# Fitting a helical minibinder to a mixed polar and hydrophobic surface

A surface that combines hydrophobic side chains, charges and exposed backbone poses a problem of compensation. Covering the hydrophobic groups is favorable, but polar groups stripped of water need new partners. Here such a surface belonged to 2-amino-4-hydroxy-6-hydroxymethyldihydropteridine pyrophosphokinase from an Acidobacteriota bacterium, and the binder was a helical protein of 71 residues. All structures and binding outcomes below were predicted by computation, and none came from an assay.

Target sequence: MPTAQGAEGGGRKTERPIAVAFGSNLGDRREAILAAADEVSRILSEFQLSFLIETAPVGAGLENDPLYLNAAGVGRSTRSSRELLDAFLAIEQRHGRTRPRTNAPRTLDLDLILAGDEIVDEPGLRVPHPRFRERVFVLEPLATIAPDLIDPVTGKSIVELWRAIITAGR

Starting binder: LINPAFQLSYERAVRVARSPGTGAEQIARLERFIARAERAAARTGNSEQLKRGFRERLYNLLRLLRLKAEL

Structure prediction before any mutation:
């Protein structure tokens, strides 16, 4: 009984926007992302999926590395960031173990990017995602579906973050 | 849940926006794409609510192209 007194942080009463990033570099990448997006659309209300973008992997040996297919999504939820992370992890694990049309393993990355104005830094849970501001393959698709969504850490909108990264890369 | 026809149309718009050319040429091509899509919607009497979600994403893409052209 006494140890439970501080555990009242789970649920939320007000919906807030949730931004999610999708990535796949193995198997039928488009099918994996679209199937994952359909599952996410049952978790988040008013869900919108961006276009899919093909990106080169970062690092040495690029000619031997598989190309990524990336997308972003935005929806709304009252679930806590921990609950959302657990749900997204379950989707990833099912795609990592499931082979819908082949025996080849499939890789799906599903990252929680933003949850309203929340800033969370806990073991296994960082919101906003610590590296999304450096990733054009997250920022550009996200800017087409949620350009005015605010990063609570910098106070900048998604479109402002996108503009900053493409300016640095010119 | 995900509307496949809208997704394909959106991806077509993205290909138009990214086709080779100057920023001004890319903007003009996307503007023509949007105008054609809006004329087609008006002719068929499609739901305004259904069209607004897709329309909004097209105009966000146009906004990105215009901002990029300013660099």
């Amino acid at each position: 009984m006494p140890t439970a007194q501080g555990a009242e942080g789970g649920g939320r009463k007000t919906e807030r926007p949730i931004a999610v990033a999708f990535g796949s570099n193995l198997g039928d990448r488009r099918e994996a992302i679209l199937a994952a997006a359909d599952e996410v659309s049952r978790i988040l209300s008013e869900f919108q999926l961006s276009f899919l973008i093909e990106t080169a992997p970062v690092g040495a040996g690029l000619e031997n590395d598989p190309l990524y297919l990336n997308a972003a999504g935005v929806g709304r939820s009252t679930r806590s960031s921990r609950e959302l992370l657990d749900a997204f992890l379950a989707i990833e694990q099912r795609h990592g173990r499931t082979r819908p049309r082949t025996n080849a393993p499939r890789t799906l990355d599903l990252d929680l990017i933003l949850a309203g104005d929340e800033i969370v830094d806990e073991p296994g849970l960082r919101v906003p995602h610590p590296r999304f501001r450096e990733r054009v393959f997250v920022l550009e698709p996200l800017a087409t579906i949620a350009p005015d969504l605010i990063d609570p850490v910098t106070g900048k909108s998604i479109v402002e973050l996108w503009r900053a990264i493409i300016t640095a890369g010119r | 849940l995900i509307n496949p026809a809208f997704q394909l149309s959106y991806e077509r718009a993205v290909r138009v926006a990214r086709s080779p050319g100057t920023g001004a040429e890319q903007i003009a091509r996307l503007e023509r794409f949007i105008a054609r899509a809006e004329r087609a919607a008006a002719r068929t009497g499609n739901s305004e609510q259904l069209k607004r979600g897709f329309r909004e994403r097209l105009y966000n893409l146009l906004r990105l192209l215009r901002l990029k052209a300013e660099l």

The binder faced the target mainly with its first and third helices. Each candidate introduced changes into the best design so far, initially the starting binder, and was compared with it.

## Candidate 1: p.Arg57Leu and p.Arg63Val

The pair p.Arg57Leu and p.Arg63Val was flagged as probably indistinguishable in predicted binding from the best design so far, and was not kept. In binder helix 3, Leu57 lost arginine's hydrogen bond to the backbone of target Leu49, but stayed against target Ile145 and reached Gln48. Val63 gave up the salt bridge to target Asp148, and binder Glu70 lost its bridge to target Arg163. New contacts, including a hydrogen bond from binder Tyr10 to the target Phe51 backbone, may have compensated.

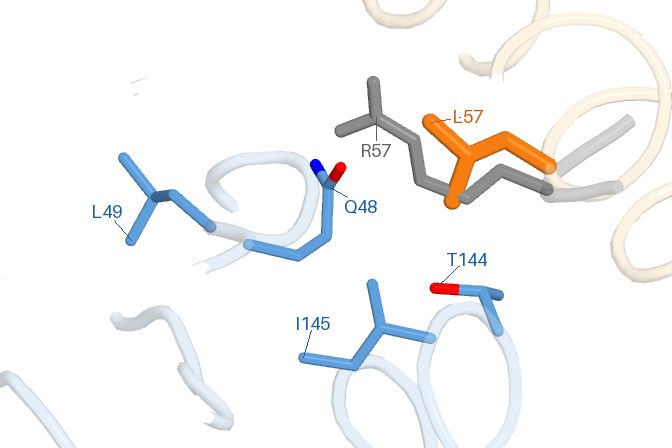
The p.Arg57Leu change, with the old side chain gray, the new one orange, and target Gln48, Leu49, Thr144 and Ile145 blue. Dashes in these pictures mark polar contacts in a single prediction; the text counts only contacts that most of the models share.

## Candidate 2: p.Leu64Trp

In the presence of p.Leu64Trp, predicted binding appeared diminished. Leu64, in binder helix 3, had nestled against target Ala143, Val159 and Trp162. Tryptophan exchanged the Val159 contact for target Glu140 and Thr144, while binder Asn60 shifted its hydrogen bond from the backbone of target Thr144 to that of Ile145. The bulky indole may have disturbed the neighboring fit.

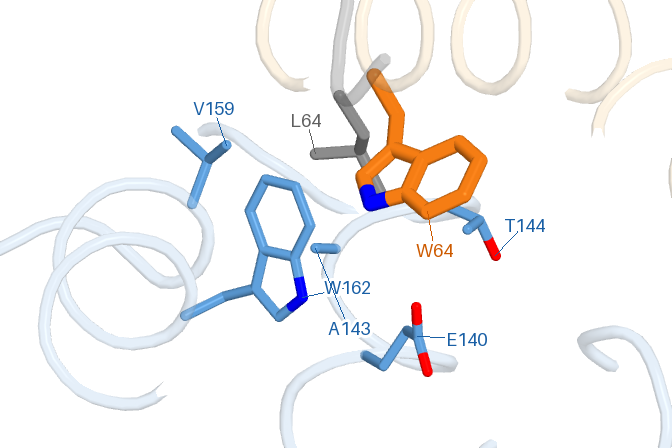
The p.Leu64Trp change beside target Glu140, Ala143, Thr144, Val159 and Trp162.

## Candidate 3: p.Leu1Tyr and p.Glu11Gly

The variant with p.Leu1Tyr and p.Glu11Gly was predicted to bind less strongly. At the binder's N terminus, Leu1 had only grazed target Asp38 and Ser41, whereas Tyr1 formed a backbone hydrogen bond to Ser41. In helix 1, Gly11 lost the salt bridge to target Arg30. That loss and glycine's poor helix propensity were plausible causes, though neither change was tested alone.

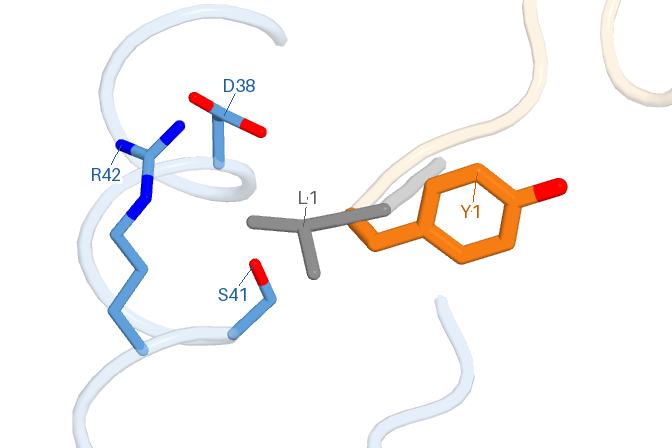
The p.Leu1Tyr change near target Asp38, Ser41 and Arg42.

## Candidate 4: p.Gln7Asn

The prediction flagged p.Gln7Asn as probably binding more loosely than the best design so far. Gln7, in binder helix 1, had hydrogen-bonded to the backbone of target Ser50, but Asn7 merely brushed target Leu34. Asparagine carries the same amide on a chain one methylene shorter, so it apparently lacked the reach.

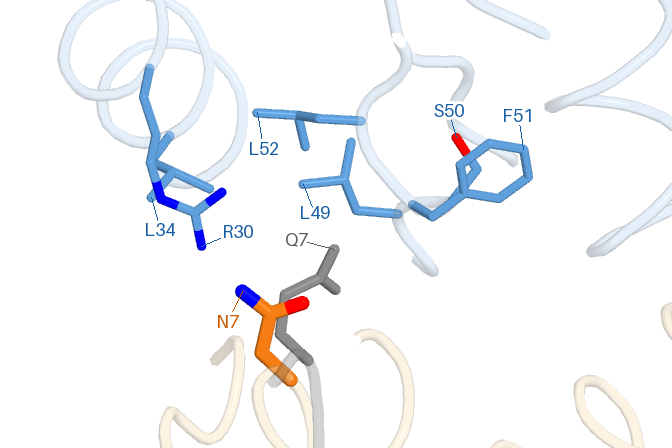
The p.Gln7Asn change with target Leu34, Leu49, Ser50 and Phe51.

## Candidate 5: p.Glu11Asn and p.Arg18Phe

With p.Glu11Asn and p.Arg18Phe present, modelled binding appeared greatly diminished. In binder helix 1, Glu11 had paired with target Arg30, while Arg18 had paired with target Glu140 and rested against Ile53. Both replacements were uncharged and could form no salt bridge. The variant could not be placed reliably on the target, so its contacts were unknown.

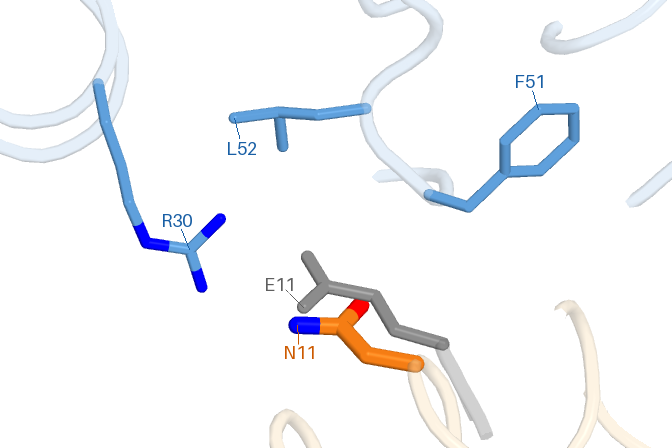
The p.Glu11Asn change near target Arg30, Phe51 and Leu52.

## Candidate 6: p.Arg63Ser and p.Lys68Asp

The p.Arg63Ser and p.Lys68Asp variant was expected to bind far less strongly. In binder helix 3, Arg63 had bridged to target Asp148, and Lys68 had lain against target Ile166. No dependable arrangement emerged for the variant. Because candidate 1 had tolerated losing the Asp148 bridge, a short, negative aspartate near a hydrophobic side chain was a reasonable but unproven suspect.

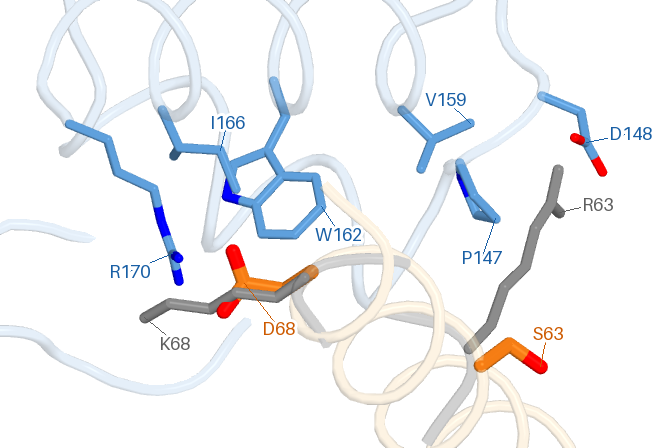
The p.Lys68Asp and p.Arg63Ser changes overlaid on the earlier design's pose, near target Asp148, Trp162 and Ile166.

## Candidate 7: p.Asn60Ile and p.Leu67Ala

Together, p.Asn60Ile and p.Leu67Ala were flagged for probably looser computed binding. In binder helix 3, Ile60 still touched target Thr144 and Pro147, but its hydrocarbon side chain could not reproduce asparagine's hydrogen bond to the Thr144 backbone. Ala67 replaced leucine's glancing contacts with target Val159, Trp162 and Arg163 with a backbone hydrogen bond to Arg163. Either change could have carried the cost.

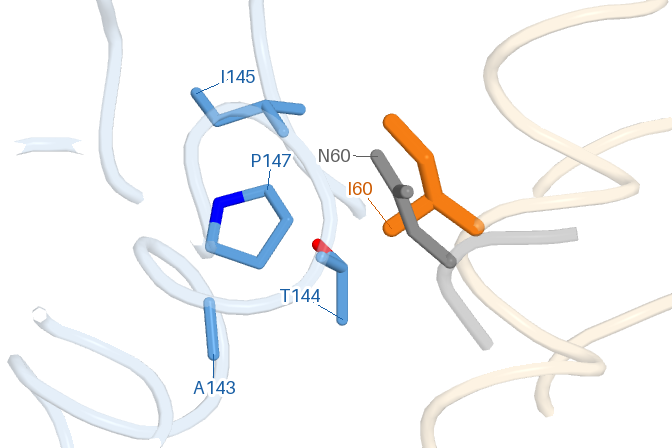
The p.Asn60Ile change beside target Ala143, Thr144, Ile145 and Pro147.

## Candidate 8: p.Glu11Asn and p.Arg18Val

In the presence of p.Glu11Asn and p.Arg18Val, predicted binding fell sharply. Binder helix 1 again lacked the charges that had paired with target Arg30 and Glu140, and its placement was again uncertain. Small valine fared like aromatic phenylalanine, suggesting that the missing charges, or the shared Asn11, mattered more than size at position 18.

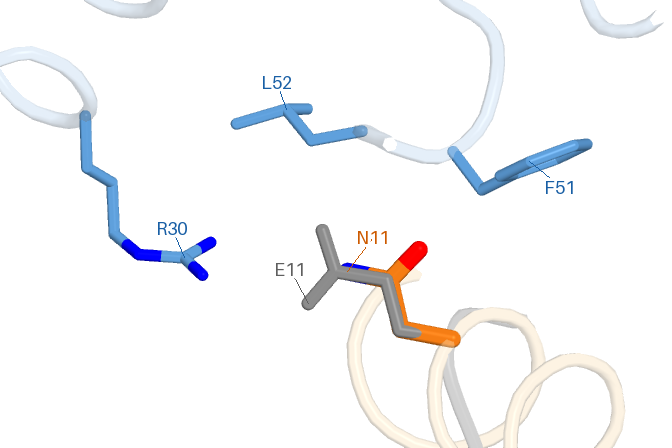
The p.Glu11Asn change with target Arg30, Phe51 and Leu52.

## Candidate 9: p.Tyr10Arg and p.Leu67Lys

The variant carrying p.Tyr10Arg and p.Leu67Lys was predicted to bind much less strongly. Tyr10, in binder helix 1, had lain against target Ser50 and Phe51 and hydrogen-bonded to Thr144. Binder Leu67 had skirted target Val159, Trp162 and Arg163. Positive charges may have suited these partly hydrophobic surroundings poorly, but no trustworthy complex was available to check this.

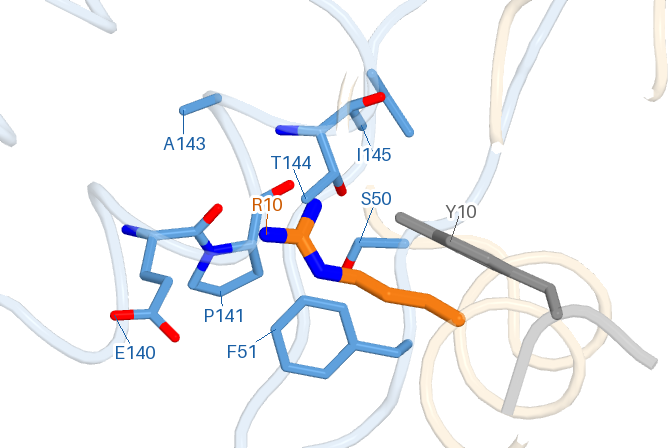
The p.Tyr10Arg change overlaid on the earlier design's pose, near target Ser50, Phe51 and Thr144.

## Candidate 10: p.Asn60Phe and p.Arg63Val

The prediction marked p.Asn60Phe with p.Arg63Val as probably looser than the best design so far. Binder Phe60 kept contact with target Thr144 and Pro147 but lost the bond to the Thr144 backbone, and Val63 left target Asp148. Across the interface, binder Ile2, Phe6 and Gln7 gained contact with target Phe51, while Gln7 and Tyr10 lost their respective hydrogen bonds to target Ser50 and Thr144. Added packing apparently did not repay the polar losses.

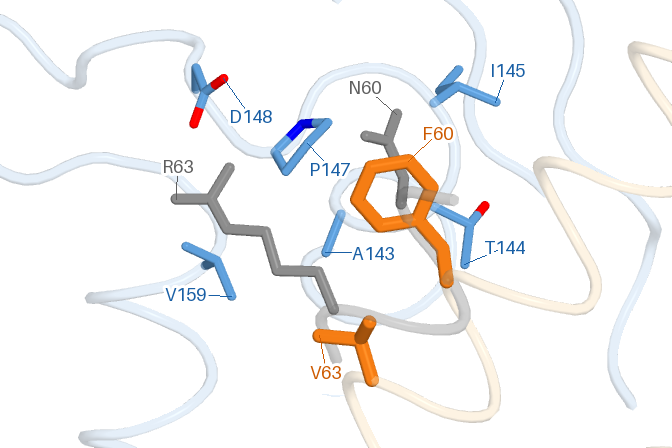
The p.Asn60Phe and p.Arg63Val changes beside target Thr144, Pro147 and Asp148.

## Candidate 11: p.Leu64Ile and p.Leu67Arg

With p.Leu64Ile and p.Leu67Arg, computed binding appeared greatly diminished. In binder helix 3, Ile64 retained leucine's contacts with target Ala143, Val159 and Trp162, and Arg67 settled against Val159, which Leu67 had only brushed. These contacts did not explain so large a decline. Isoleucine's lower helix propensity and a new positive charge near target Arg163 were both possible causes.

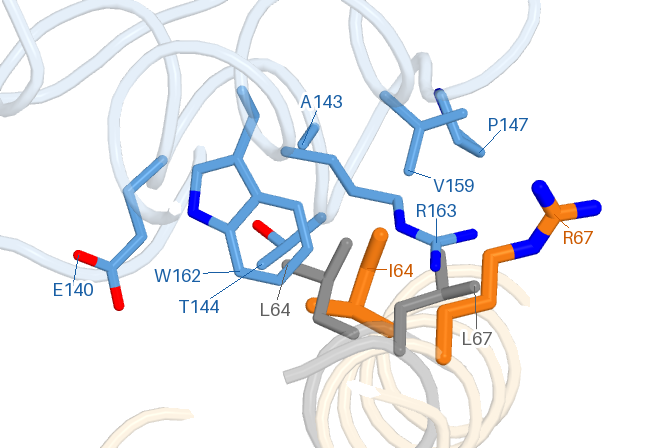
The p.Leu64Ile and p.Leu67Arg changes near target Ala143, Val159, Trp162 and Arg163.

## Candidate 12: p.Leu1Tyr and p.Gln7Tyr

The p.Leu1Tyr and p.Gln7Tyr variant was expected to bind about as strongly as the best design so far, and was not kept. Unlike the loosely engaged leucine, binder Tyr1 spread over target Ala37, Asp38, Ser41, Phe47 and Leu49. Binder Tyr7 preserved the bond to the target Ser50 backbone and lay against Leu49, Ser50 and Leu52. Binder Tyr10 also bonded to the target Phe51 backbone, yet the broader contact brought no clear gain.

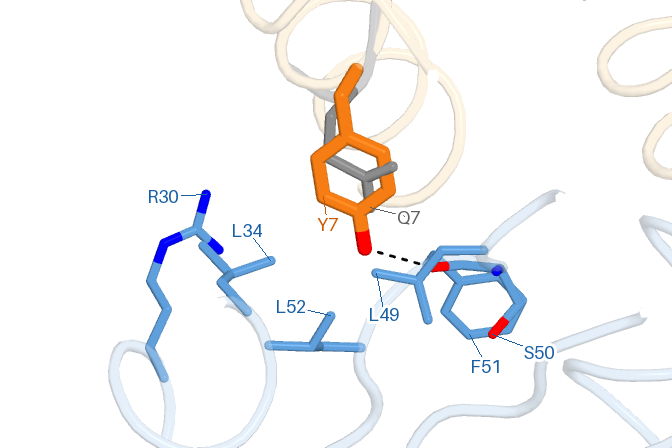
The p.Gln7Tyr change beside target Leu49, Ser50, Phe51 and Leu52.

## Candidate 13: p.Leu1Met

The change p.Leu1Met was flagged for probably tighter predicted binding, and this candidate became the best design so far. Where Leu1 had skimmed target Asp38 and Ser41, binder Met1 made a backbone hydrogen bond to Asp38. Flexible, unbranched methionine may have let the terminus settle more comfortably. Binder Tyr10 gained the bond to the target Phe51 backbone, although that had also appeared in candidates 1 and 12 without net benefit.

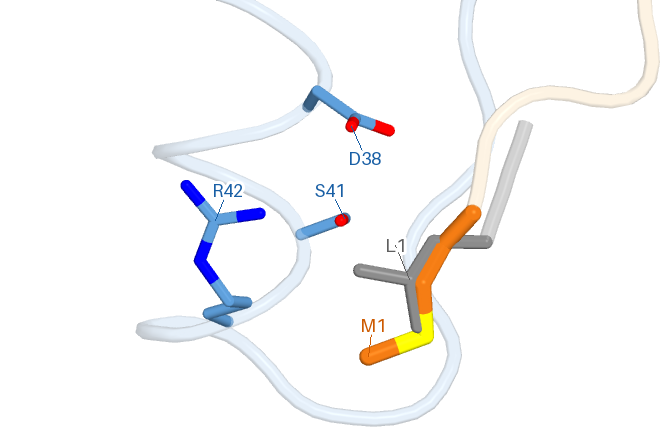
The p.Leu1Met change near target Asp38, Ser41 and Arg42.

## Candidate 14: p.Gln7Ile and p.Glu56His

When p.Gln7Ile and p.Glu56His were added to the Met1 design, predicted binding appeared much diminished. Binder Ile7 lost the bond to the target Ser50 backbone and only grazed Arg30, Leu34, Leu49 and Leu52. Target Phe51 lost its hydrogen bond with binder Tyr10 and its packing with binder Glu11. In helix 3, His56 remained peripheral near target Thr144, as glutamate had been. The contacts pointed toward position 7 without excluding position 56.

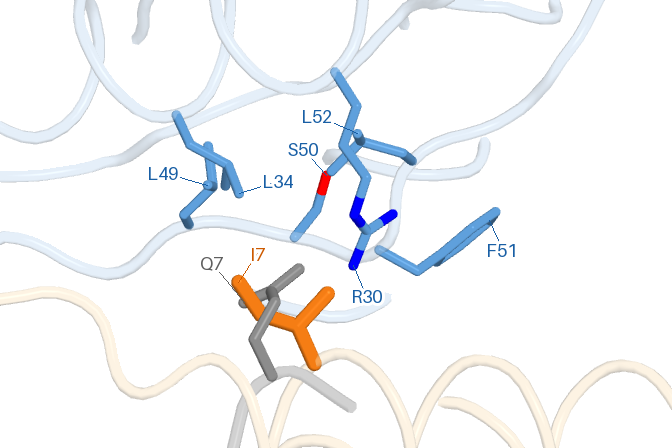
The p.Gln7Ile change with target Arg30, Leu34, Leu49, Ser50 and Leu52.

## Candidate 15: p.Gln26Arg and p.Leu50Ala

The p.Gln26Arg and p.Leu50Ala variant was predicted to bind more strongly than the Met1 design, and both changes were kept. Neither binder position, 26 in helix 2 or 50 in helix 3, touched the target consistently before or after, and binder Lys68 lost its contact with target Ile166. The contacts therefore did not explain the gain, which may have arisen within the binder's own fold.

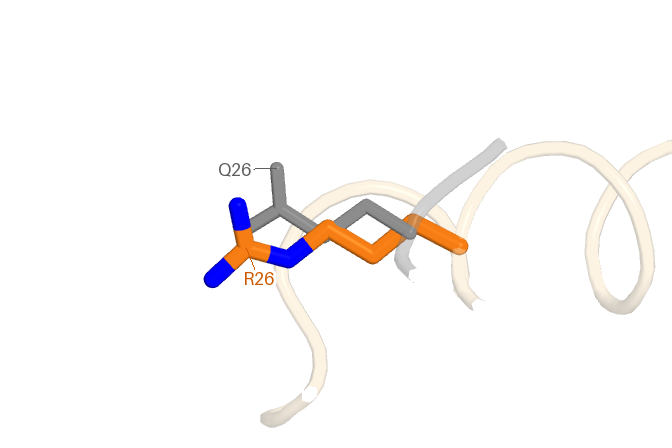
The p.Gln26Arg change, with no target residue near enough to be drawn.

## What this target wants from a binder

The best design overall carried p.Leu1Met, p.Gln26Arg and p.Leu50Ala. It was predicted to bind far better than the starting binder, with a confidently modelled interface.

Final binder: MINPAFQLSYERAVRVARSPGTGAERIARLERFIARAERAAARTGNSEQAKRGFRERLYNLLRLLRLKAEL

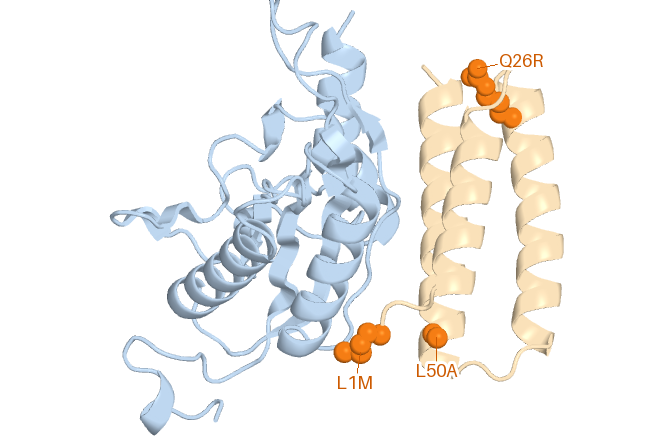
The final complex, with the target pale blue, the binder pale orange, and the side chains from p.Leu1Met, p.Gln26Arg and p.Leu50Ala as orange spheres.

Along binder helix 1, the predictions favored Tyr10 and Val14 against target Phe51, with Glu11 and Arg18 opposite target Arg30 and Glu140. Position 7 appeared to need a side chain able to hydrogen-bond to the target Ser50 backbone, as glutamine and tyrosine did. At the terminus, Met1 was preferred to leucine, while Ile2 covered target Ala37, Phe47 and Leu49.

Along helix 3, the predictions favored Asn60 bonding to the target Thr144 backbone, with leucines at 64, 67 and 71 over target Ala143, Trp162, Arg163 and Ile166. Binder Arg57 and Arg63 made polar contacts but could be replaced together at no clear cost.

The predictions disfavored asparagine at binder position 7 and tryptophan at 64. From paired changes only, they also argued against removing the charges at 11 and 18, placing purely hydrophobic side chains at 7 or 60, and introducing positive charge at 10 or 67 or negative charge at 68.